Side-chain edits to a nanobody against a bacterial alpha/beta hydrolase

A single tyrosine stands among isoleucines, a leucine and a methionine on a mostly helical face of the target, a bacterial alpha/beta hydrolase. Everything said here about binding, structures and outcomes alike, comes from computation rather than measurement.

Target sequence: MAFANVNGQKIFYKDSGGRGPAVVLAHGFLMDSSMFDAQVAALSDKFRVVTWDERGFGQTEYDGKPFTYWDSANDCLALMTHLGIDSAVVGGMSQGGFLSLRAALTAPERVRALVLIDTAADNDGPEILAGYRQMVDTWVTHGPVDDLVNIIANIIIADERENPKWIAKWKARPKEAMVHPSGCLLERDDISARLGEIACPAIIIHGTNDTAISAERAEALRKGLRNAGDIVWVQGAAHAANLTHPHAVNPPLRAFLERVA

Starting nanobody: DVQLVESGGGLVQPGGSLRLSCAASGFVSSILIMGWFRQAPGKEREFIGAIFWESGKPFYAVSEKGRFTISRDNSKNTLYLQMNSLRPEDTAVYYCAAITPGSKYPFLYNYWGQGTLVTVSS

Computed backbone of the complex, before any changes:
């Protein structure tokens, strides 16, 4: 575990090391790099797996200013440079997928392939965004109160063993820490029209019970990308399929990585 | 399904008070959140506040500064909005809404009442 000073931010990362091809994975909203521990364990025998904490989450010490997923994509690319990684398989879950797609648009020569877990290229419509804004306002005003965090945990994770662990992490942080990361989430641009610019191979992995990103949006992502295979549907998984269902996620992910890396 | 029926609207003088009710029926055990919205003539629908149904803990729009109080009576499946120190700009149709797990999207209110009119004369 280590820190990298890149783009004016102190980025926390973990690097499995070794001489294999690099795989760089970014977590979802309210999550951290530890959500990939099962992937690291399954892949580090042949791949150099890098996981990192995005601005406003985990152990990353960021400048406390507003940012976008384009800034997060540049953080990913700068972390790769810091680690001596010229190109890698880049991916993530949910917002980690938002930034990974943007990294592929920003620096296609640096992104060998994409791993897209429970994610999308579009943004939500106004009514849905208004609902998320109400959630954020409640969190910032009243804190991560039990009723709220239980609803959120069942949207993202929906796992009786995992939910309490993540809720404890959320409650351990200042409630104001959500302000700029949520602004990034709610105000993100829709990049659906640019998916055709991405030529690299992609794997799409999606939970069948994901209510945060619908199956239709996962299909739109697949159809927009030039080189995506059939979606790997994870039966019974909610929004964090790689966390809750690693035995269903890891084999097809490994097979993909062995083909493209 | 959940059905919501608002009541208690009417004409009130500035500085007055009014209590609105919203009776929920149907699959009320599935309700996660119930809330109040309003829509003034020619304006967008505005969030007032809501309540986590199980705990009875309310939360309010950032702009709301303590004139309105949300409560519920769990035994009657009824949501309340107590409005105090009413002003002419509070004139609107007031709507009750609910979120259930059957909602297509998280935090989307998927059941709505028909509304009740509140008029605050100046």
């Amino acid at each position: 575990m280590a820190f990298a000073n890149v783009n004016g931010q102190k980025i926390f990362y973990k690097d499995s090391g070794g001489r294999g091809p690099a795989v760089v994975l970014a977590h979802g909203f309210l999550m951290d790099s530890s959500m990939f521990d099962a992937q690291v364990a399954a892949l580090s025998d042949k791949f150099r797996v890098v996981t990192w904490d995005e601005r406003g989450f985990g152990q990353t010490e960021y400048d406390g200013k507003p940012f976008t997923y384009w800034d997060s994509a540049n953080d990913c690319l700068a972390l790769m440079t810091h680690l001596g990684i010229d190109s890698a398989v880049v991916g993530g879950m949910s917002q980690g997928g938002f930034l990974s797609l943007r990294a592929a648009l920003t620096a296609p020569e640096r992104v060998r392939a994409l791993v897209l877990i429970d994610t999308a290229a579009d943004n939500d419509g106004p009514e849905i965004l208004a609902g998320y804004r109400q959630m954020v306002d409640t969190w910032v005003t009243h804190g991560p109160v039990d009723d709220l965090v239980n609803i959120i945990a069942n949207i993202i994770i929906a796992d009786e063993r995992e939910n309490p662990k993540w809720i404890a992490k959320w409650k351990a942080r200042p409630k104001e820490a959500m302000v700029h990361p949520s602004g990034c989430l709610l105000e993100r641009d829709d990049i659906s029209a640019r998916l055709g610019e991405i030529a690299c191979p992609a794997i799409i992995i999606h939970g069948t019970n994901d209510t945060a990103i619908s199956a239709e949006r996962a299909e739109a992502l697949r159809k927009g990308l030039r080189n995506a295979g059939d979606i790997v549907w994870v039966q019974g998984a909610a929004h964090a399929a790689n966390l809750t269902h690693p035995h269903a996620v890891n084999p097809p992910l490994r097979a993909f990585l062995e083909r493209v890396a | 399904d959940v059905q919501l029926v608002e009541s208690g609207g009417g004409l009130v003088q500035p500085g007055g008070s009014l209590r609105l009710s919203c009776a929920a029926s149907g699959f009320v055990s599935s309700i996660l959140i119930m809330g109040w919205f309003r829509q003034a003539p020619g304006k967008e629908r505005e969030f007032i506040g809501a309540i986590f149904w199980e705990s009875g803990k309310p939360f309010y729009a950032v702009s709301e500064k303590g004139r309105f109080t949300i409560s519920r009576d769990n035994s009657k499946n009824t949501l309340y909005l107590q409005m105090n120190s009413l002003r002419p700009e509070d004139t609107a149709v007031y709507y009750c809404a609910a979120i259930t797990p059957g909602s297509k999207y998280p935090f989307l209110y998927n059941y709505w009442g028909q509304g009740t009119l509140v008029t605050v004369s100046s």

Numbering runs sequentially along each chain and follows no antibody scheme. Each round edits the parent sequence, the best design so far.

What happens when the binder's CDR3 loop takes I99V and P106A? The result is a large predicted loss. Ile99 has no steady target contact, but Pro106 rests against the target's Tyr132, Ile155, Thr211 and Ala212, and the variant cannot be placed reliably. Proline may supply both a snug surface and a stiff loop, although the edits are not tested separately.

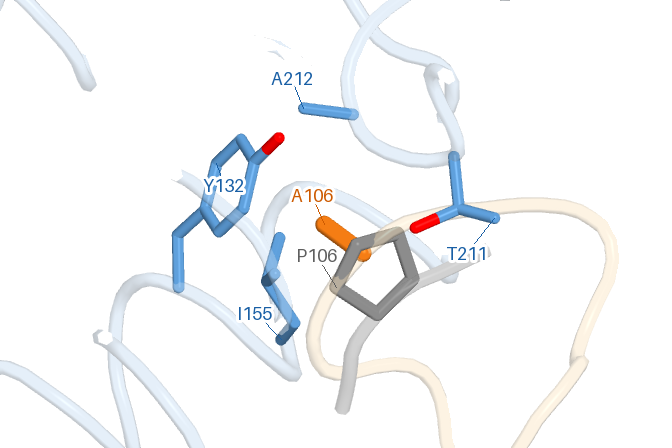
P106A beside target Tyr132, Ile155, Thr211 and Ala212, with the old side chain gray, the new one orange and target residues blue. Here and below, any dashes link polar atoms that lie close in one sampled model; the text goes by what most predictions agree on, which may be fewer bonds.

How do I33V in CDR1 and F52G and S55M in CDR2 fare? The variant is far less likely to bind, by the model. In the parent sequence, Ile33 touches target Ile151, Phe52 covers target Thr138, Asp147, Leu148 and Ile151, and Ser55 hydrogen-bonds to that aspartate. No dependable complex emerges afterward, plausibly because nonpolar surface and a hydroxyl disappear together.

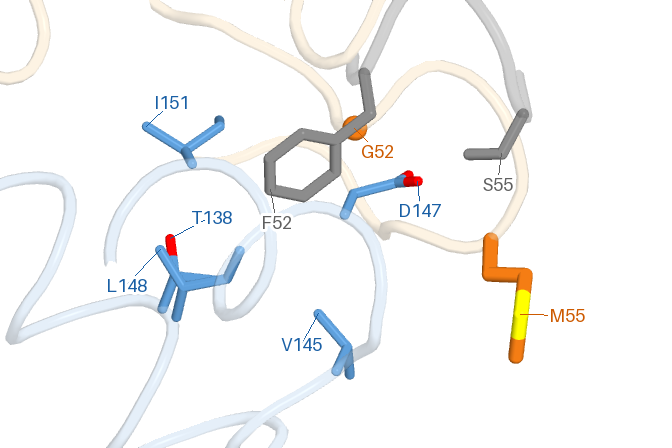
F52G and S55M near target Thr138, Asp147, Leu148 and Ile151.

What follows from Y105A and F107I in CDR3? They are predicted to impair binding severely. Binder Tyr105 leans on target Ile128, while binder Phe107 sits among the target's Gly131, Tyr132, Met135, Leu148, Ile151, Ile152 and Ile155. The variant's placement is uncertain, but smaller side chains probably leave this hydrophobic patch underfilled.

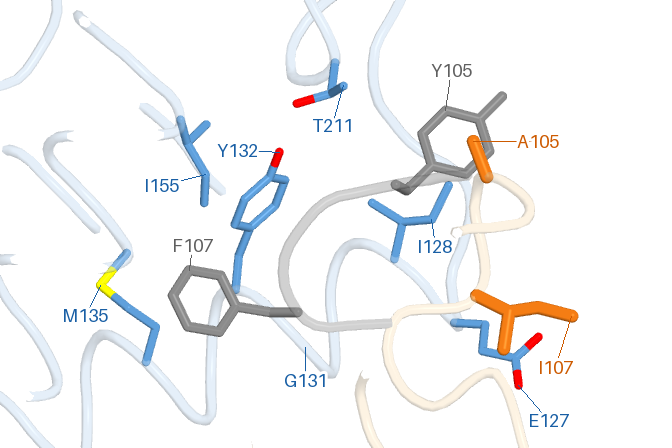
F107I and Y105A, overlaid on the parent's pose, near target Ile128, Tyr132, Met135 and Ile155.

Where do F52E, Y105L and P106L lead? They bring a large predicted loss. The binder gives up rings that meet the target from both CDR2 and CDR3, and no trustworthy arrangement remains. Glutamate would put a negative charge beside target Asp147, though either leucine could also contribute.

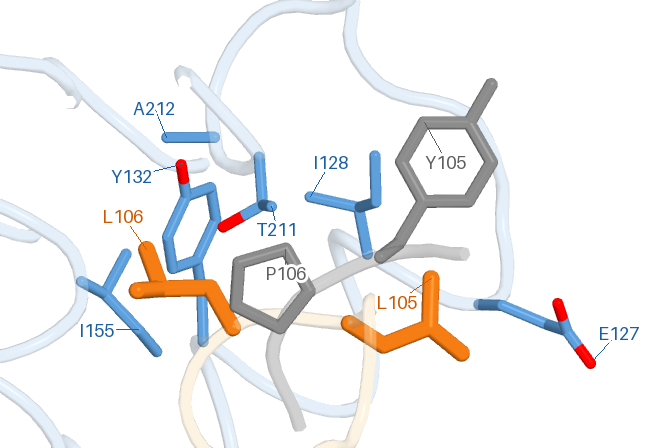
P106L and Y105L near target Ile128, Tyr132, Ile155 and Ala212.

What about F52H with F107L? By the model, this design is much less likely to bind. Both binder phenylalanines lie against target Leu148 and Ile151, and their replacements cannot be positioned with confidence. Histidine is more polar and leucine lacks a flat ring, so even moderate substitutions may fit poorly here.

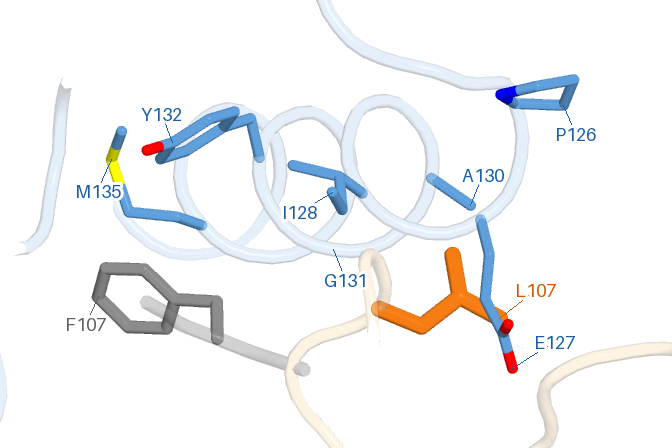
F107L, overlaid on the parent's pose, near target Ile128, Gly131, Tyr132 and Met135.

How does the design respond to V28T, E54S and Y105H, one in each CDR? This round gives a large predicted gain, and all three edits enter the parent sequence. Binder position 28 makes no steady contact either way. Ser54 grazes target Asp147, which Glu54 does not steadily touch, so removing the charge may relieve repulsion. Binder His105 keeps target Ile128, reaches Ala212, and both touches and hydrogen-bonds to Tyr132. Meanwhile, binder Pro106 loses target Tyr132, and binder Tyr109 loses its hydrogen bond to target Gln134. No single edit can take the credit.

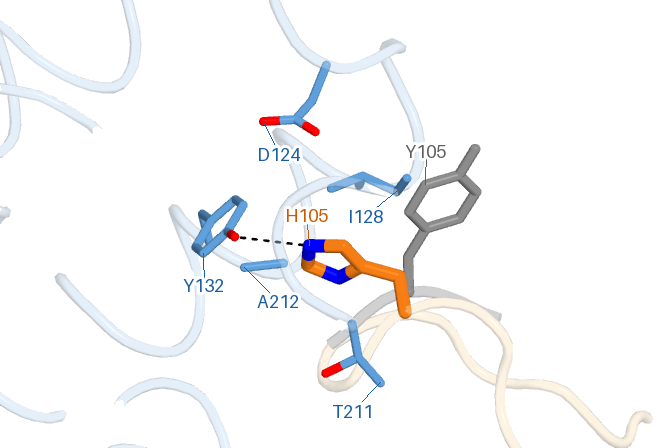
Y105H near target Ile128, Tyr132 and Ala212.

What do K57N in CDR2 and H105F in CDR3 do? They are predicted to impair binding. Binder Asn57 hydrogen-bonds to target Asp147, which Lys57 only brushes, while binder Phe105 retains only target Ile128. The binder's Phe59 and Tyr109 gain contact with target Gln134, but its Phe107 loses target Tyr132 and Ile155. Poorer seating of Phe107 may outweigh the additions.

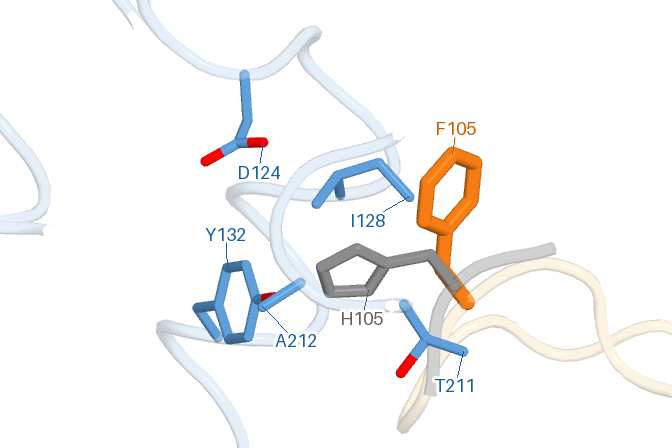
H105F near target Ile128, Tyr132 and Ala212.

What comes of H105V and P106H? The pair produces a large predicted loss. In the parent sequence, His105 meets target Ile128, Tyr132 and Ala212, and Pro106 meets target Ile155 and Thr211. The variant has no reliable docking geometry. As with the earlier proline replacements, a changed loop shape is possible, but the accompanying edit clouds the cause.

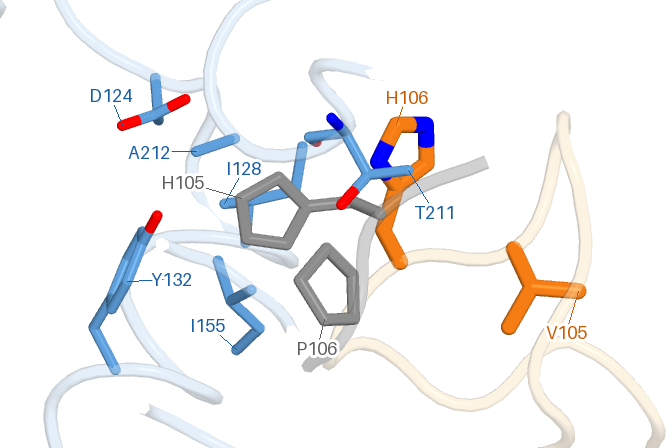
P106H and H105V, overlaid on the parent's pose, near target Ile128, Tyr132, Ile155 and Thr211.

How do S54K and K57L in CDR2 compare with the parent sequence? The variant is more likely to bind, by the model, and both edits carry forward. Binder Lys54 only skims target Asp147, as serine does, though its charge may complement the acid. Binder Leu57 trades lysine's glancing contact with Asp147 for packing against target Val145, a sensible nonpolar pairing. Binder Ile33 also gains target Met135. Either edit could be responsible.

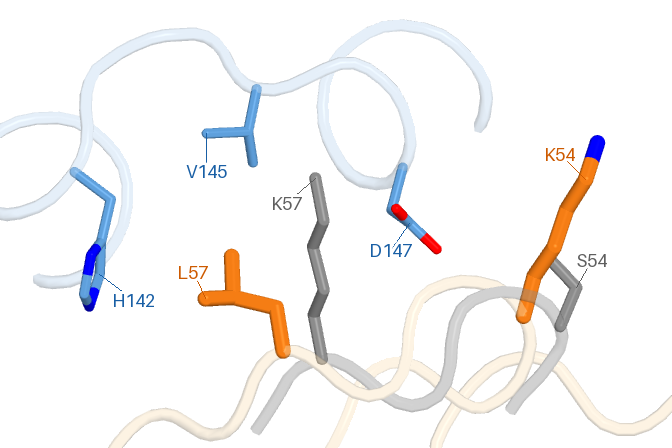
K57L and S54K near target His142, Val145 and Asp147.

What is the effect of I33Y, F52G and F107W? Together they are predicted to impair binding greatly. Binder Ile33 and Phe107 share target Met135 and Ile151, so larger rings may crowd that space, while glycine removes the Phe52 side chain from target Leu148 and its neighbors. The edited complex is too uncertain to confirm either idea.

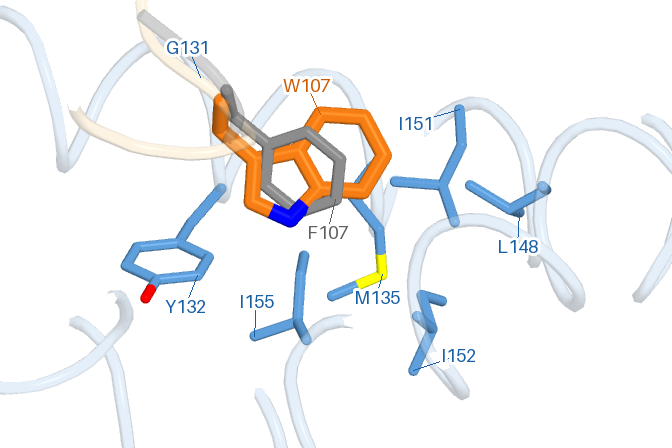
F107W among target Tyr132, Met135, Leu148, Ile151 and Ile155.

How does the binder do with L32S in CDR1 and F52I and P58L in CDR2? It suffers a large predicted loss. Ser32 gives up leucine's faint contact with target Ile151, and Leu58, like proline, hardly reaches target His142. Binder Ile52 keeps target Asp147 but loses Thr138, Leu148 and Ile151. Binder Ile33 also parts from target Met135 and Ile151, and binder Phe59 from Met135. This suggests a loosened hydrophobic core, without isolating the edit behind it.

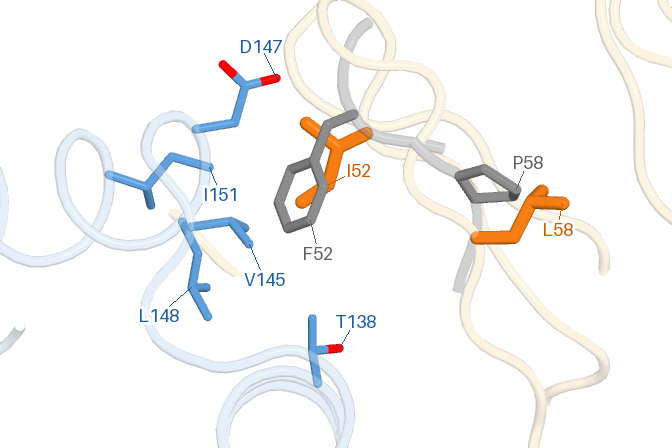
F52I and P58L near target Thr138, Asp147, Leu148 and Ile151.

What does H105Y do alone? It is predicted to improve binding, and tyrosine returns to the parent sequence. Binder Tyr105 touches only target Ile128, giving up histidine's other contacts, including the hydrogen bond. However, binder Pro106 regains target Tyr132 and Ala212, and binder Phe107 regains target Leu148, so tyrosine appears to seat its neighbors better. This also suggests that the sixth round's predicted gain owes more to E54S or V28T than to histidine, although the surrounding sequence differs.

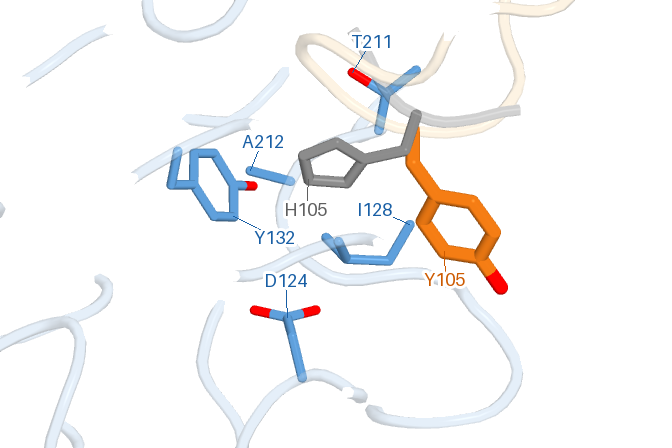
H105Y near target Ile128, Tyr132 and Ala212.

What results from F52R with F107L? The variant is far less likely to bind, by the model. Both binder rings again leave the patch around target Leu148 and Ile151, and no credible complex is found. Arginine could in principle pair with target Asp147, but any such attraction seems insufficient to offset losing both phenylalanines.

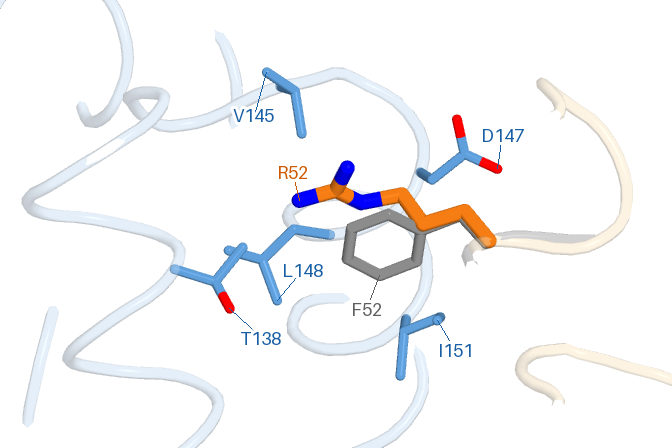
F52R, overlaid on the parent's pose, near target Thr138, Asp147, Leu148 and Ile151.

How does L32N in CDR1 play out? It gives a predicted loss. Leucine and asparagine both lie against target Ile151, but a polar amide probably suits that hydrocarbon less well. Elsewhere, binder Tyr109 gains a hydrogen bond to target Gln134, while binder Leu108 loses target Ile128.

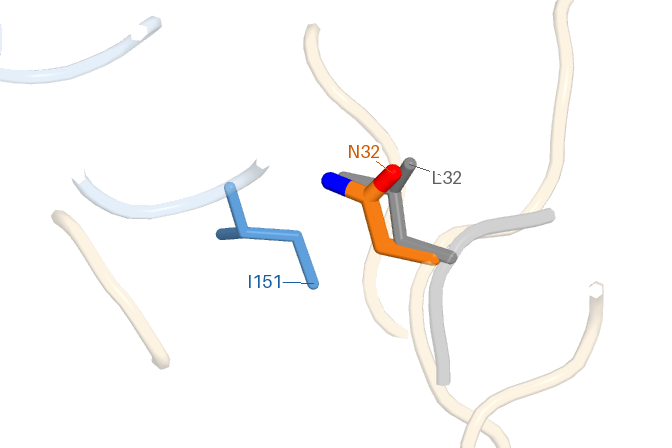
L32N beside target Ile151.

The best design overall comes from the twelfth round and differs from the start by V28T, E54K and K57L. It represents a large predicted gain, with a confidently modelled interface.

Final nanobody: DVQLVESGGGLVQPGGSLRLSCAASGFTSSILIMGWFRQAPGKEREFIGAIFWKSGLPFYAVSEKGRFTISRDNSKNTLYLQMNSLRPEDTAVYYCAAITPGSKYPFLYNYWGQGTLVTVSS

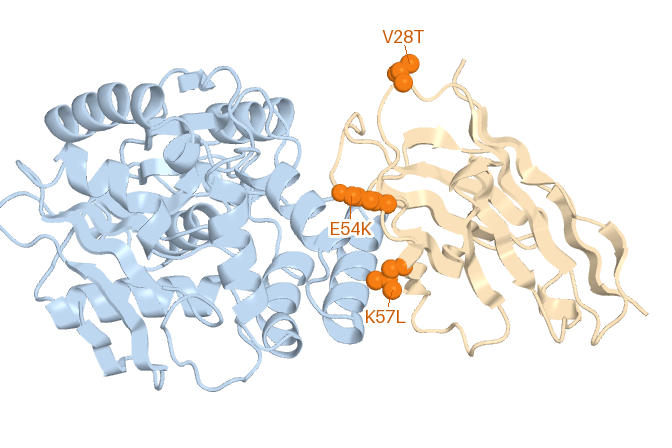
The whole final complex, with the target pale blue, the binder pale orange and side chains that differ from the start as orange spheres.

The predictions favor a binder that covers the target's Met135, Leu148, Ile151 and Ile155 with closely fitting nonpolar side chains. Binder Phe52 and Phe107 carry this core, supported by Leu32, Ile33 and Phe59, while binder Tyr105, Pro106 and Leu108 cover the region around target Ile128 and Tyr132. At the rim, the favored design offers Ser55 as a hydrogen-bond partner for target Asp147, a nonacidic residue at position 54, and leucine at 57 against target Val145.

The predictions disfavor a polar residue at binder position 32 and every tested replacement of Phe52, Pro106 or Phe107, though those three are only ever changed alongside other edits. They also argue against adding a hydrogen bond at the expense of hydrophobic packing.